# Editing a minibinder against a Bacillota tRNA methyltransferase

The target is a tRNA methyltransferase from Bacillota, or possibly one domain of it.

Target sequence: MSTFIKGLIKNKLKQISVDELVNYGKEYGFTLTQTEAKQIINYLHQKPIDPFTSNGREVMFRDLARITDLETARKAQKVFYKLIKSYGVEHLFDE

Starting binder: PDIDALVEEGRQRLKRAVRRFRASGGRISSKARAEALERVFKRARSKIRRVIAKENPDLSPAEQEERVQATLQRLLDLYLGLA

Modelled complex:
């Protein structure tokens, strides 16, 4: 029952657009180029992700760093954690 | 009520929840906030399921659930815009 919000969040990550991702970066003080946003979105579409566990997040951001670069992966990680904190859903992302 | 009315009701409940979270000055824990949001979404899901089933009796259960999930995604998008 409590997992259906996780399902909605996961679906949002899978369906996020380039424009949405760039706007989230701007809102939280991180500038993503169109190319960087496309690379992140392609990764999210093609790979199974598990953002709700520490191991799953580590794999996800490590893969992003390999596909793009370390700085892009760090930007994506910071945006992700700031969104979780701002929405008050940190509990869903336990270790 | 129709689907659009249910989404608007959910939006108003989310708006009130966000206002309470902000007014608390951080006194409402992350866990308590997650539970409150879950209650809003569960309430909305129950109502949306009933309306979708009533208005679309010829859809399979899987097709009905797809419509339910799409509607809940609309509500999630509205919540993300409020926060």
């Amino acid at each position: 029952m409590s997992t259906f919000i996780k399902g909605l969040i996961k679906n949002k990550l899978k369906q996020i657009s380039v424009d949405e991702l760039v706007n989230y970066g701007k809102e939280y003080g991180f500038t993503l180029t169109q190319t960087e946003a496309k690379q992140i979105i392609n990764y999210l579409h093609q790979k199974p992700i598990d953002p709700f566990t520490s191991n799953g997040r580590e794999v996800m951001f490590r893969d992003l760093a390999r596909i793009t670069d370390l700085e892009t992966a760090r930007k994506a990680q910071k945006v992700f954690y700031k969104l979780i904190k701002s929405y008050g859903v940190e509990h869903l992302f336990d270790e | 009520p129709d689907i659009d009315a249910l989404v608007e009701e959910g939006r108003q409940r989310l708006k009130r929840a966000v206002r309470r979270f902000r007014a608390s000055g951080g006194r409402i824990s992350s866990k308590a906030r997650a539970e409150a949001l879950e209650r809003v979404f569960k309430r909305a899901r129950s109502k949306i399921r009933r309306v979708i089933a009533k208005e679309n009796p010829d859809l399979s259960p899987a097709e009905q659930e797809e419509r339910v999930q799409a509607t809940l995604q609309r509500l999630l998008d509205l919540y993300l815009g409020l926060a």

All structures and binding effects described here, however plausible, are computed rather than measured.

## Variant 1: P1M

The starting design is the first baseline. It has no reliable pose on the target, so its N-terminal loop residue, P1, has no assignable contacts. With P1M, affinity will probably stay put. The binder remains unplaced, and the edit is dropped.

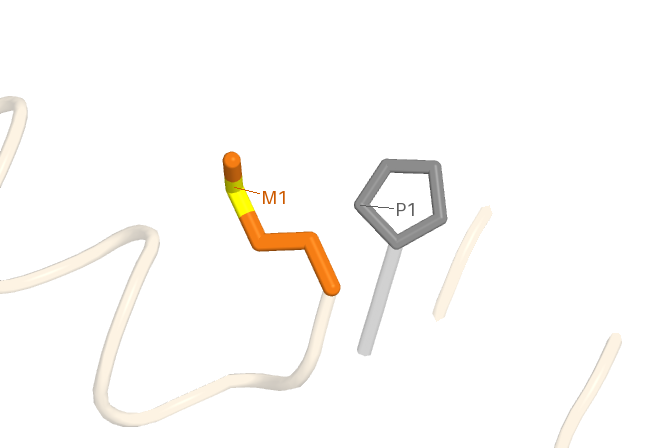
P1M, with no target residue in range; close-ups show old side chains in gray, new ones in orange and target residues in blue. In every panel, a dashed line is a polar contact in that particular model; the discussion ignores those that don't recur across predictions.

## Variant 2: K42Q

Binder K42, in helix 2, likewise has no defined partner. Judged against the baseline, K42Q confers no predicted change in binding. Removing this positive charge does not settle the pose, and lysine stays.

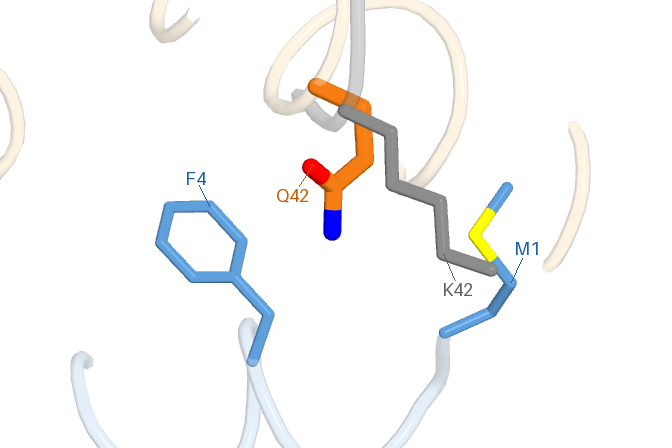
K42Q with target M1 and F4.

## Variant 3: V18R

V18 lies in helix 1 of the still unplaced binder. The modelled effect of V18R on target engagement is negligible. A long, charged side chain here yields no dependable pose either, so valine remains.

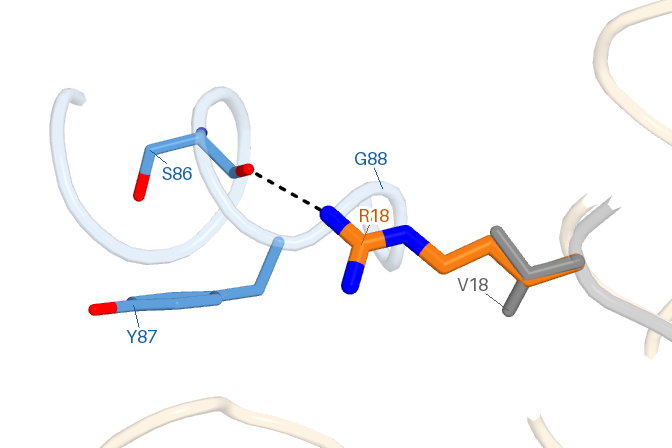
V18R with target S86, Y87 and G88, the old binder overlaid on the new pose.

## Variant 4: A34V

Binder A34, in helix 2, has only a methyl side chain and no established contacts. With A34V, affinity will probably rise sharply. A convincing pose appears, with valine resting against target V89 and L92. Its two extra carbons likely fill a hydrophobic gap and anchor the helix. This variant becomes the baseline.

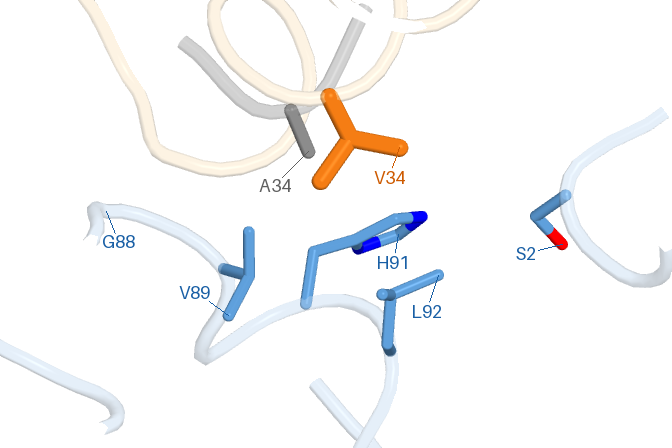
A34V with target S2, G88, V89, H91 and L92.

## Variant 5: D77A

Binder D77, in helix 3, forms a salt bridge with target K12. Against the baseline, D77A is predicted to confer much weaker binding. The pose becomes uncertain, suggesting that the charge pair helps hold helix 3 in position. Aspartate stays.

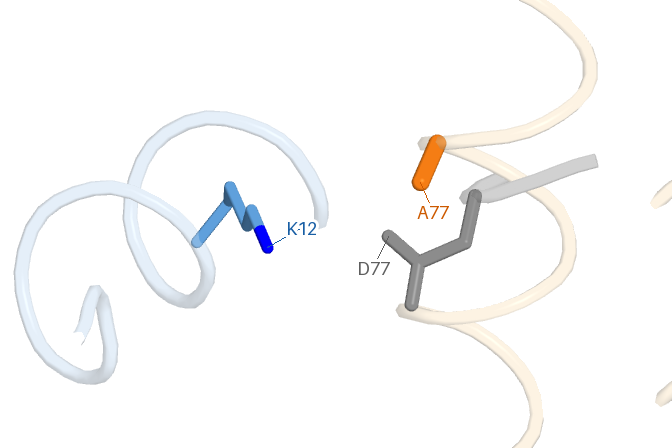
D77A with target K12.

## Variant 6: S24A

Binder S24, in helix 1, makes no lasting contact with the target. After S24A, computed engagement is comparable to the baseline. Alanine finds no partner either, so the hydroxyl seems dispensable. The edit is not kept.

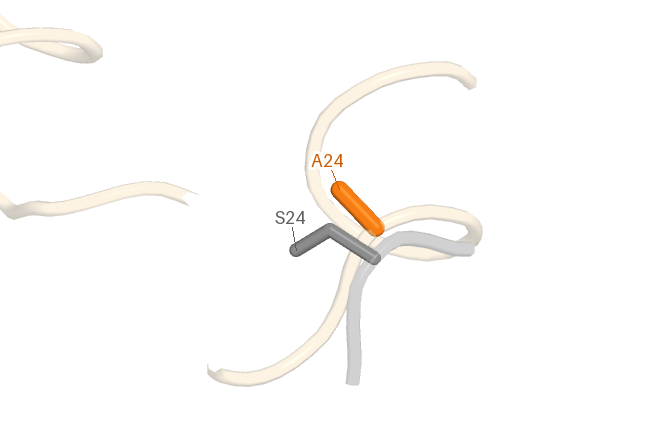
S24A, with no target residue close enough to draw.

## Variant 7: K42Q

In the current baseline, binder K42 just grazes target M1. With K42Q on this background, affinity will probably hold steady. Glutamine lies against target F4, but binder E38 loses a hydrogen bond to the backbone of target S2. The gain and loss may cancel, and the baseline is unchanged.

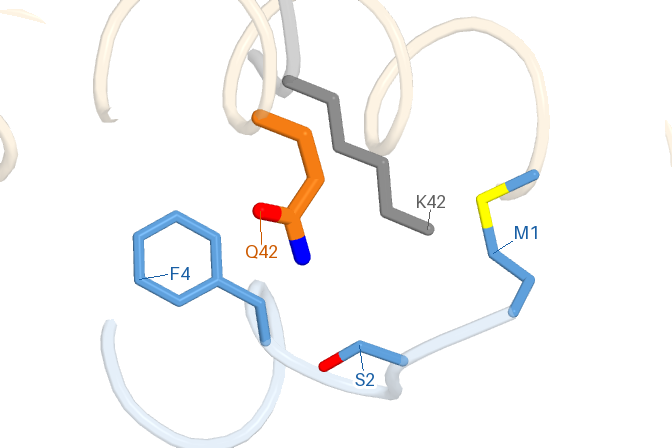
K42Q with target M1, S2 and F4.

## Variant 8: F41L+Q73R+Y79F

Binder F41, in helix 2, contacts target F4, I5 and L8. In helix 3, Q73 and Y79 lean on target L8 and Y87, respectively, each hydrogen-bonding to its partner's backbone. Judged against the baseline, the trio confers greatly diminished predicted binding.

No reliable pose survives. The edits remove an aromatic ring, add a charge and delete a hydroxyl, and their effects cannot be separated. All are discarded.

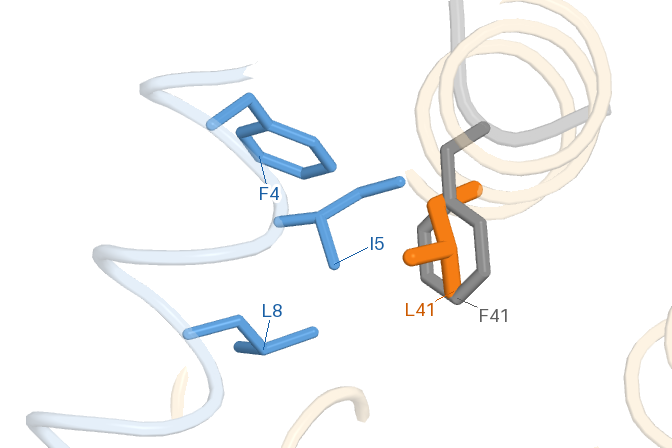
F41L with target F4, I5 and L8.

## Variant 9: L80W

Binder L80, in helix 3, sits against target K12 and Y87. The predicted effect of L80W is reduced engagement. Tryptophan keeps both partners and adds a backbone hydrogen bond to target Y87, but binder S30 loses its hydrogen bond to target E90. The bulky ring may shift the binder at a distant site's expense. Leucine stays.

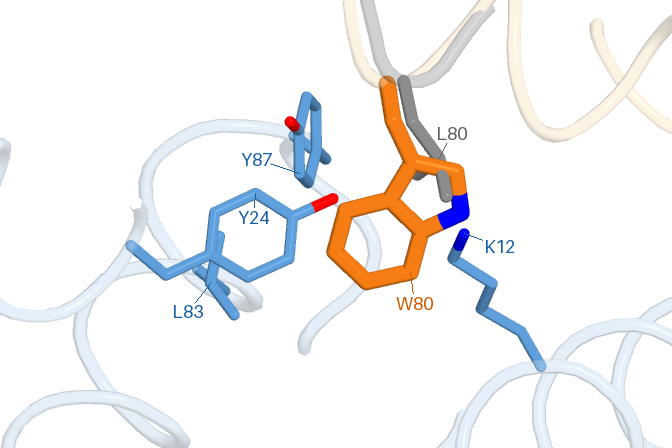
L80W with target K12, Y24, L83 and Y87.

## Variant 10: Q73F

Binder Q73 touches target L8 and hydrogen-bonds to its backbone. With Q73F, affinity will probably decrease. The ring spreads across target L8, N11, K12 and Q15 but cannot make that bond. Binder E38 also loses its bond to the target S2 backbone, and binder L80 leaves target K12. Broader contact apparently fails to repay these losses, so glutamine remains.

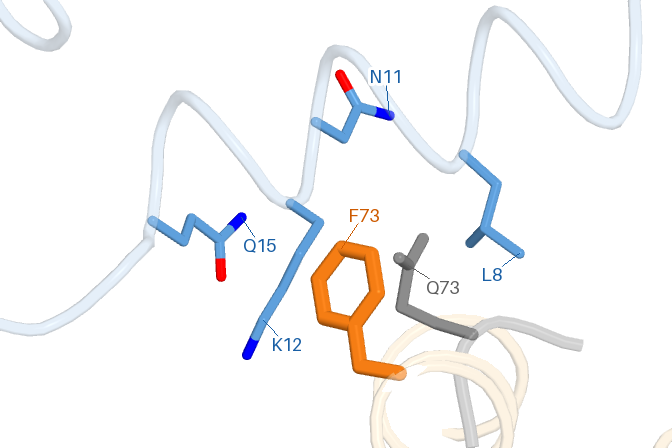
Q73F with target L8, N11, K12 and Q15.

## Variant 11: A83G

A83, the binder's C-terminal loop residue, rests on target Y87. Compared with the baseline, A83G is expected to weaken binding. Glycine only brushes that tyrosine, and binder S30 no longer packs against target E90. Losing the methyl group probably costs contact and loosens the chain end. Alanine is retained.

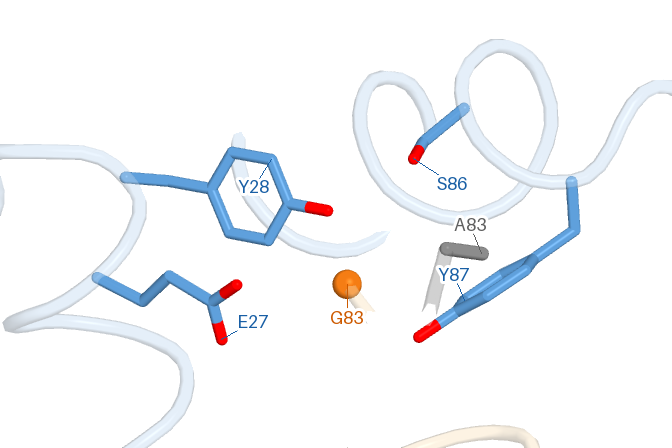
A83G with target E27, Y28, S86 and Y87, the old binder overlaid on the new pose.

## Variant 12: E9Q

Binder E9, in helix 1, has no persistent target partner. E9Q leaves modelled engagement about level with the baseline. Glutamine has no partner either, so this charge seems unimportant to the interface. The edit is set aside.

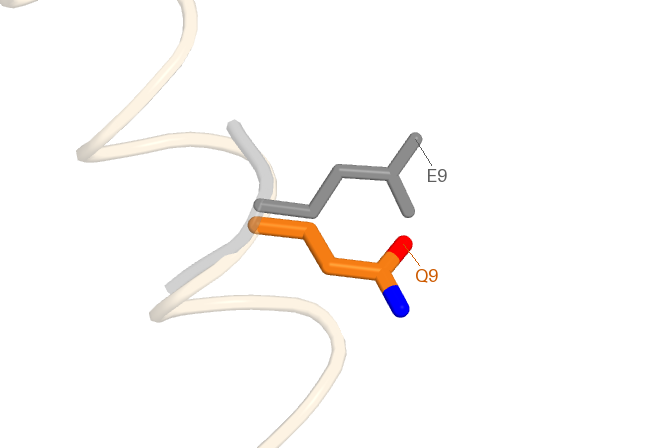
E9Q, with no target residue within drawing distance.

## Variant 13: V34L

Binder V34 nestles against target V89 and L92. With V34L, affinity will probably fall steeply. The binder loses its defined pose, even though leucine is also hydrophobic. Shape seems decisive: alanine may be too small and leucine too long, whereas compact, branched valine fits. Valine stays.

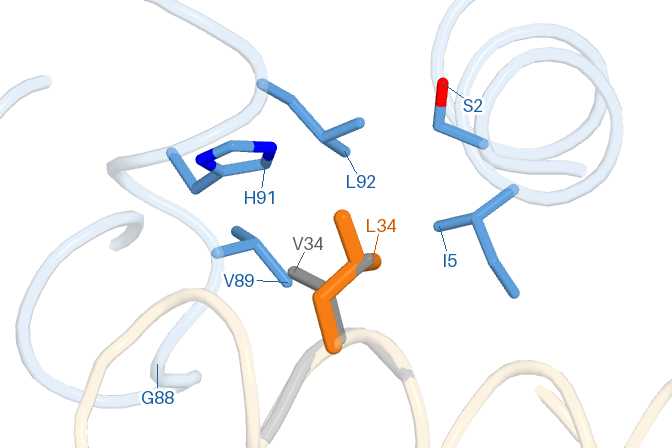
V34L with target S2, I5, G88, V89, H91 and L92.

## Variant 14: K42Q+L72M+Y79W

Binder K42 skims target M1, while L72, in helix 3, contacts target F4 and L8. Binder Y79 lies against target Y87 and bonds to its backbone. Judged against the baseline, the combination confers improved predicted binding.

Q42 and M72 both meet target F4, and W79 keeps packing and a backbone hydrogen bond with target Y87. Binder R22 and E38 gain hydrogen bonds to the backbones of target S86 and I5, respectively, and E38 also reaches target F4. Binder S30, however, lets go of target G88 and E90.

Closer packing around target F4 may explain the gain, but no single edit can be credited, and K42Q alone was neutral. All three enter the baseline.

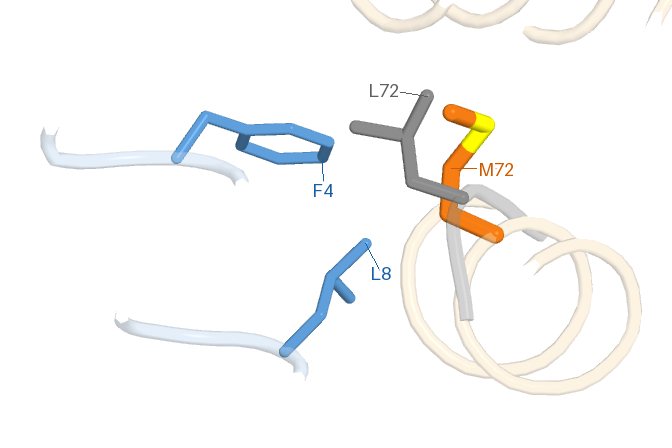
L72M with target F4 and L8.

## Variant 15: K31N+F41I+R45Q

Along binder helix 2, K31 contacts target H91, F41 covers target F4, I5 and L8, and R45 lies on target F4. Together, the edits leave predicted engagement far below the baseline, with no trustworthy pose. Each shortens a contacting side chain, which may strip away too much packing, though their shares are unknown. None is kept.

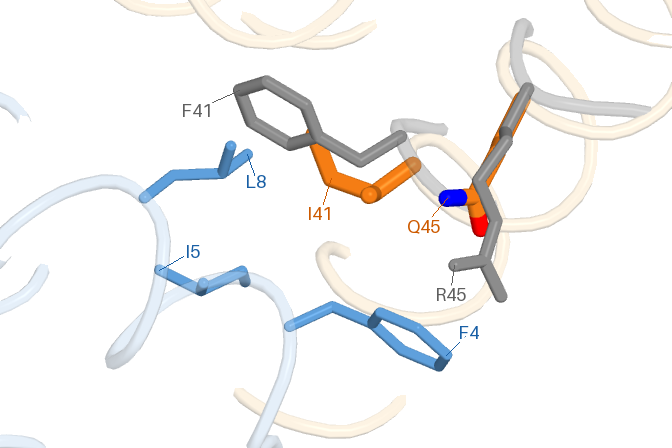
F41I and R45Q with target F4, I5 and L8.

## Variant 16: F41Y

Binder F41 faces the hydrophobic cluster of target F4, I5 and L8. With F41Y alone, affinity will probably drop sharply. One added hydroxyl is enough to unsettle the pose, perhaps because it crowds the site or is buried without a partner. Phenylalanine stays.

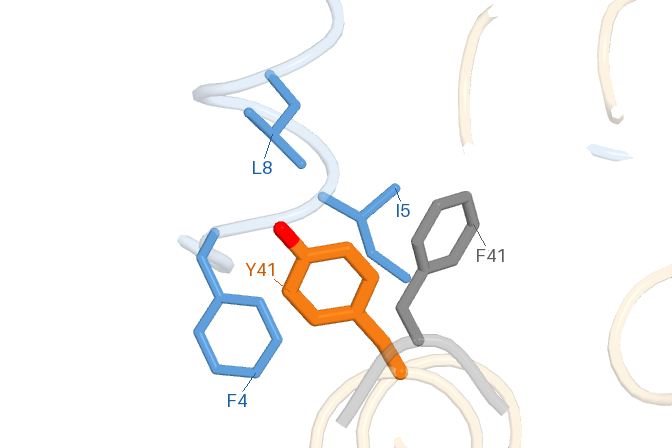
F41Y with target F4, I5 and L8.

## Variant 17: G81A

Binder G81, in helix 3, has only glancing contact with target Y24 and Y87. Against the baseline, G81A is predicted to confer stronger binding.

Alanine itself makes no steady target contact. Elsewhere, binder S30 regains hydrogen bonds to target E90 and the G88 backbone, and binder Q73 packs against target L8. Binder D77 moves clear of the like-charged target E20 but loses packing against target K12, and binder R22 gives up its bond to target S86.

Alanine favors helices more than glycine does, so it may act indirectly by steadying helix 3. This variant becomes the baseline.

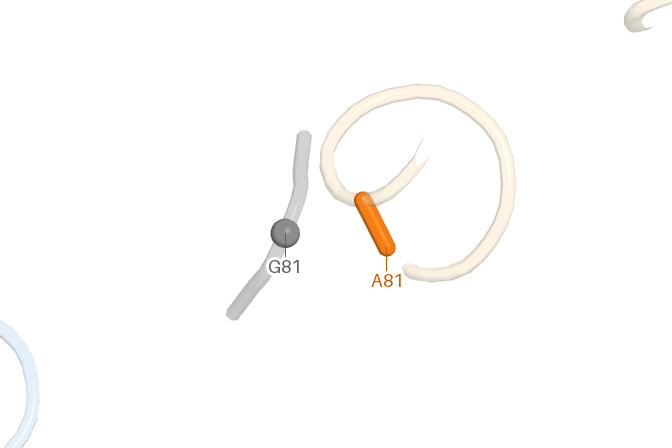
G81A, with no target residue near enough to show.

## Variant 18: S30A

Binder S30, in helix 2, hydrogen-bonds to the backbones of target G88, E90 and H91 and to the E90 side chain, and rests against H91. The computed effect of S30A is greatly reduced engagement.

Alanine scarcely reaches target H91, binder K31 loses that residue too, and binder D77 again nears target E20. The small hydroxyl probably organizes this end of the interface. Serine stays.

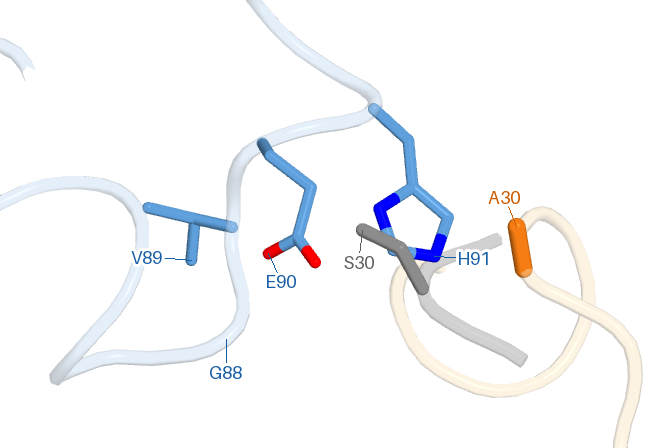
S30A with target G88, V89, E90 and H91.

## Variant 19: V34Q+E38F+R45Q

In helix 2, binder V34 contacts target V89, H91 and L92, and binder R45 meets target F4. Binder E38 lies along target T3, F4 and I5, hydrogen-bonding to the backbones of the last two. With all three edits, affinity will probably decline greatly.

The pose is no longer dependable. A polar group enters a hydrophobic site, a hydrogen-bond acceptor disappears and an arginine is shortened, and any of these could be responsible. All are dropped.

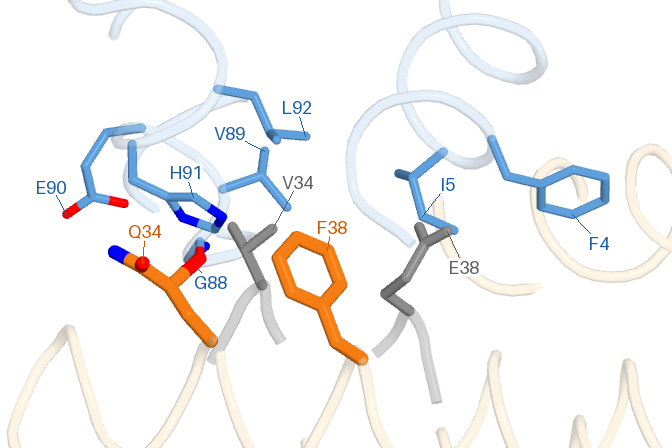
E38F and V34Q with target F4, I5, G88, V89, E90, H91 and L92.

## What this target wants from a binder

The best design is variant 17, carrying A34V+K42Q+L72M+Y79W+G81A. It has a well-defined modelled interface and is predicted to bind far better than the start.

Final binder: PDIDALVEEGRQRLKRAVRRFRASGGRISSKARVEALERVFQRARSKIRRVIAKENPDLSPAEQEERVQATMQRLLDLWLALA

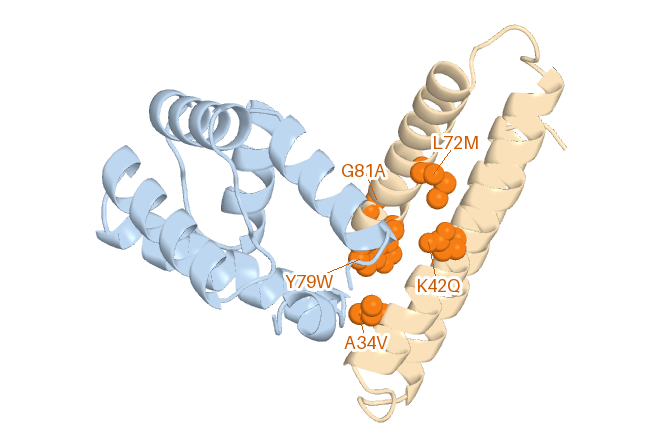
The final complex, with the target pale blue, the binder pale orange and side chains changed from the start as orange spheres.

The predictions favor a binder whose helices 2 and 3 grip both ends of the target sequence. Against target G88 to L92, they favor a small hydrogen-bonding serine at binder position 30 and a compact valine at 34, supported by packing from binder K31 and R33.

Around target F4, I5 and L8, they favor phenylalanine at binder position 41, with binder R45, M72 and L76 adding packing and binder E38 and Q73 bonding to the target backbone. Target K12 calls for an acidic partner, binder D77, while target Y87 is met by hydrophobic binder W79, L80 and A83. Helix-friendly alanine is preferred at binder position 81.

The predictions argue against enlarging binder residues 34, 41 or 80, trading the amide at 73 for a ring, or trimming the side chains at 30, 77 or 83. The helix 1 edits tried make little predicted difference. Extra local contacts can cost hydrogen bonds elsewhere, so judge each edit across the whole interface.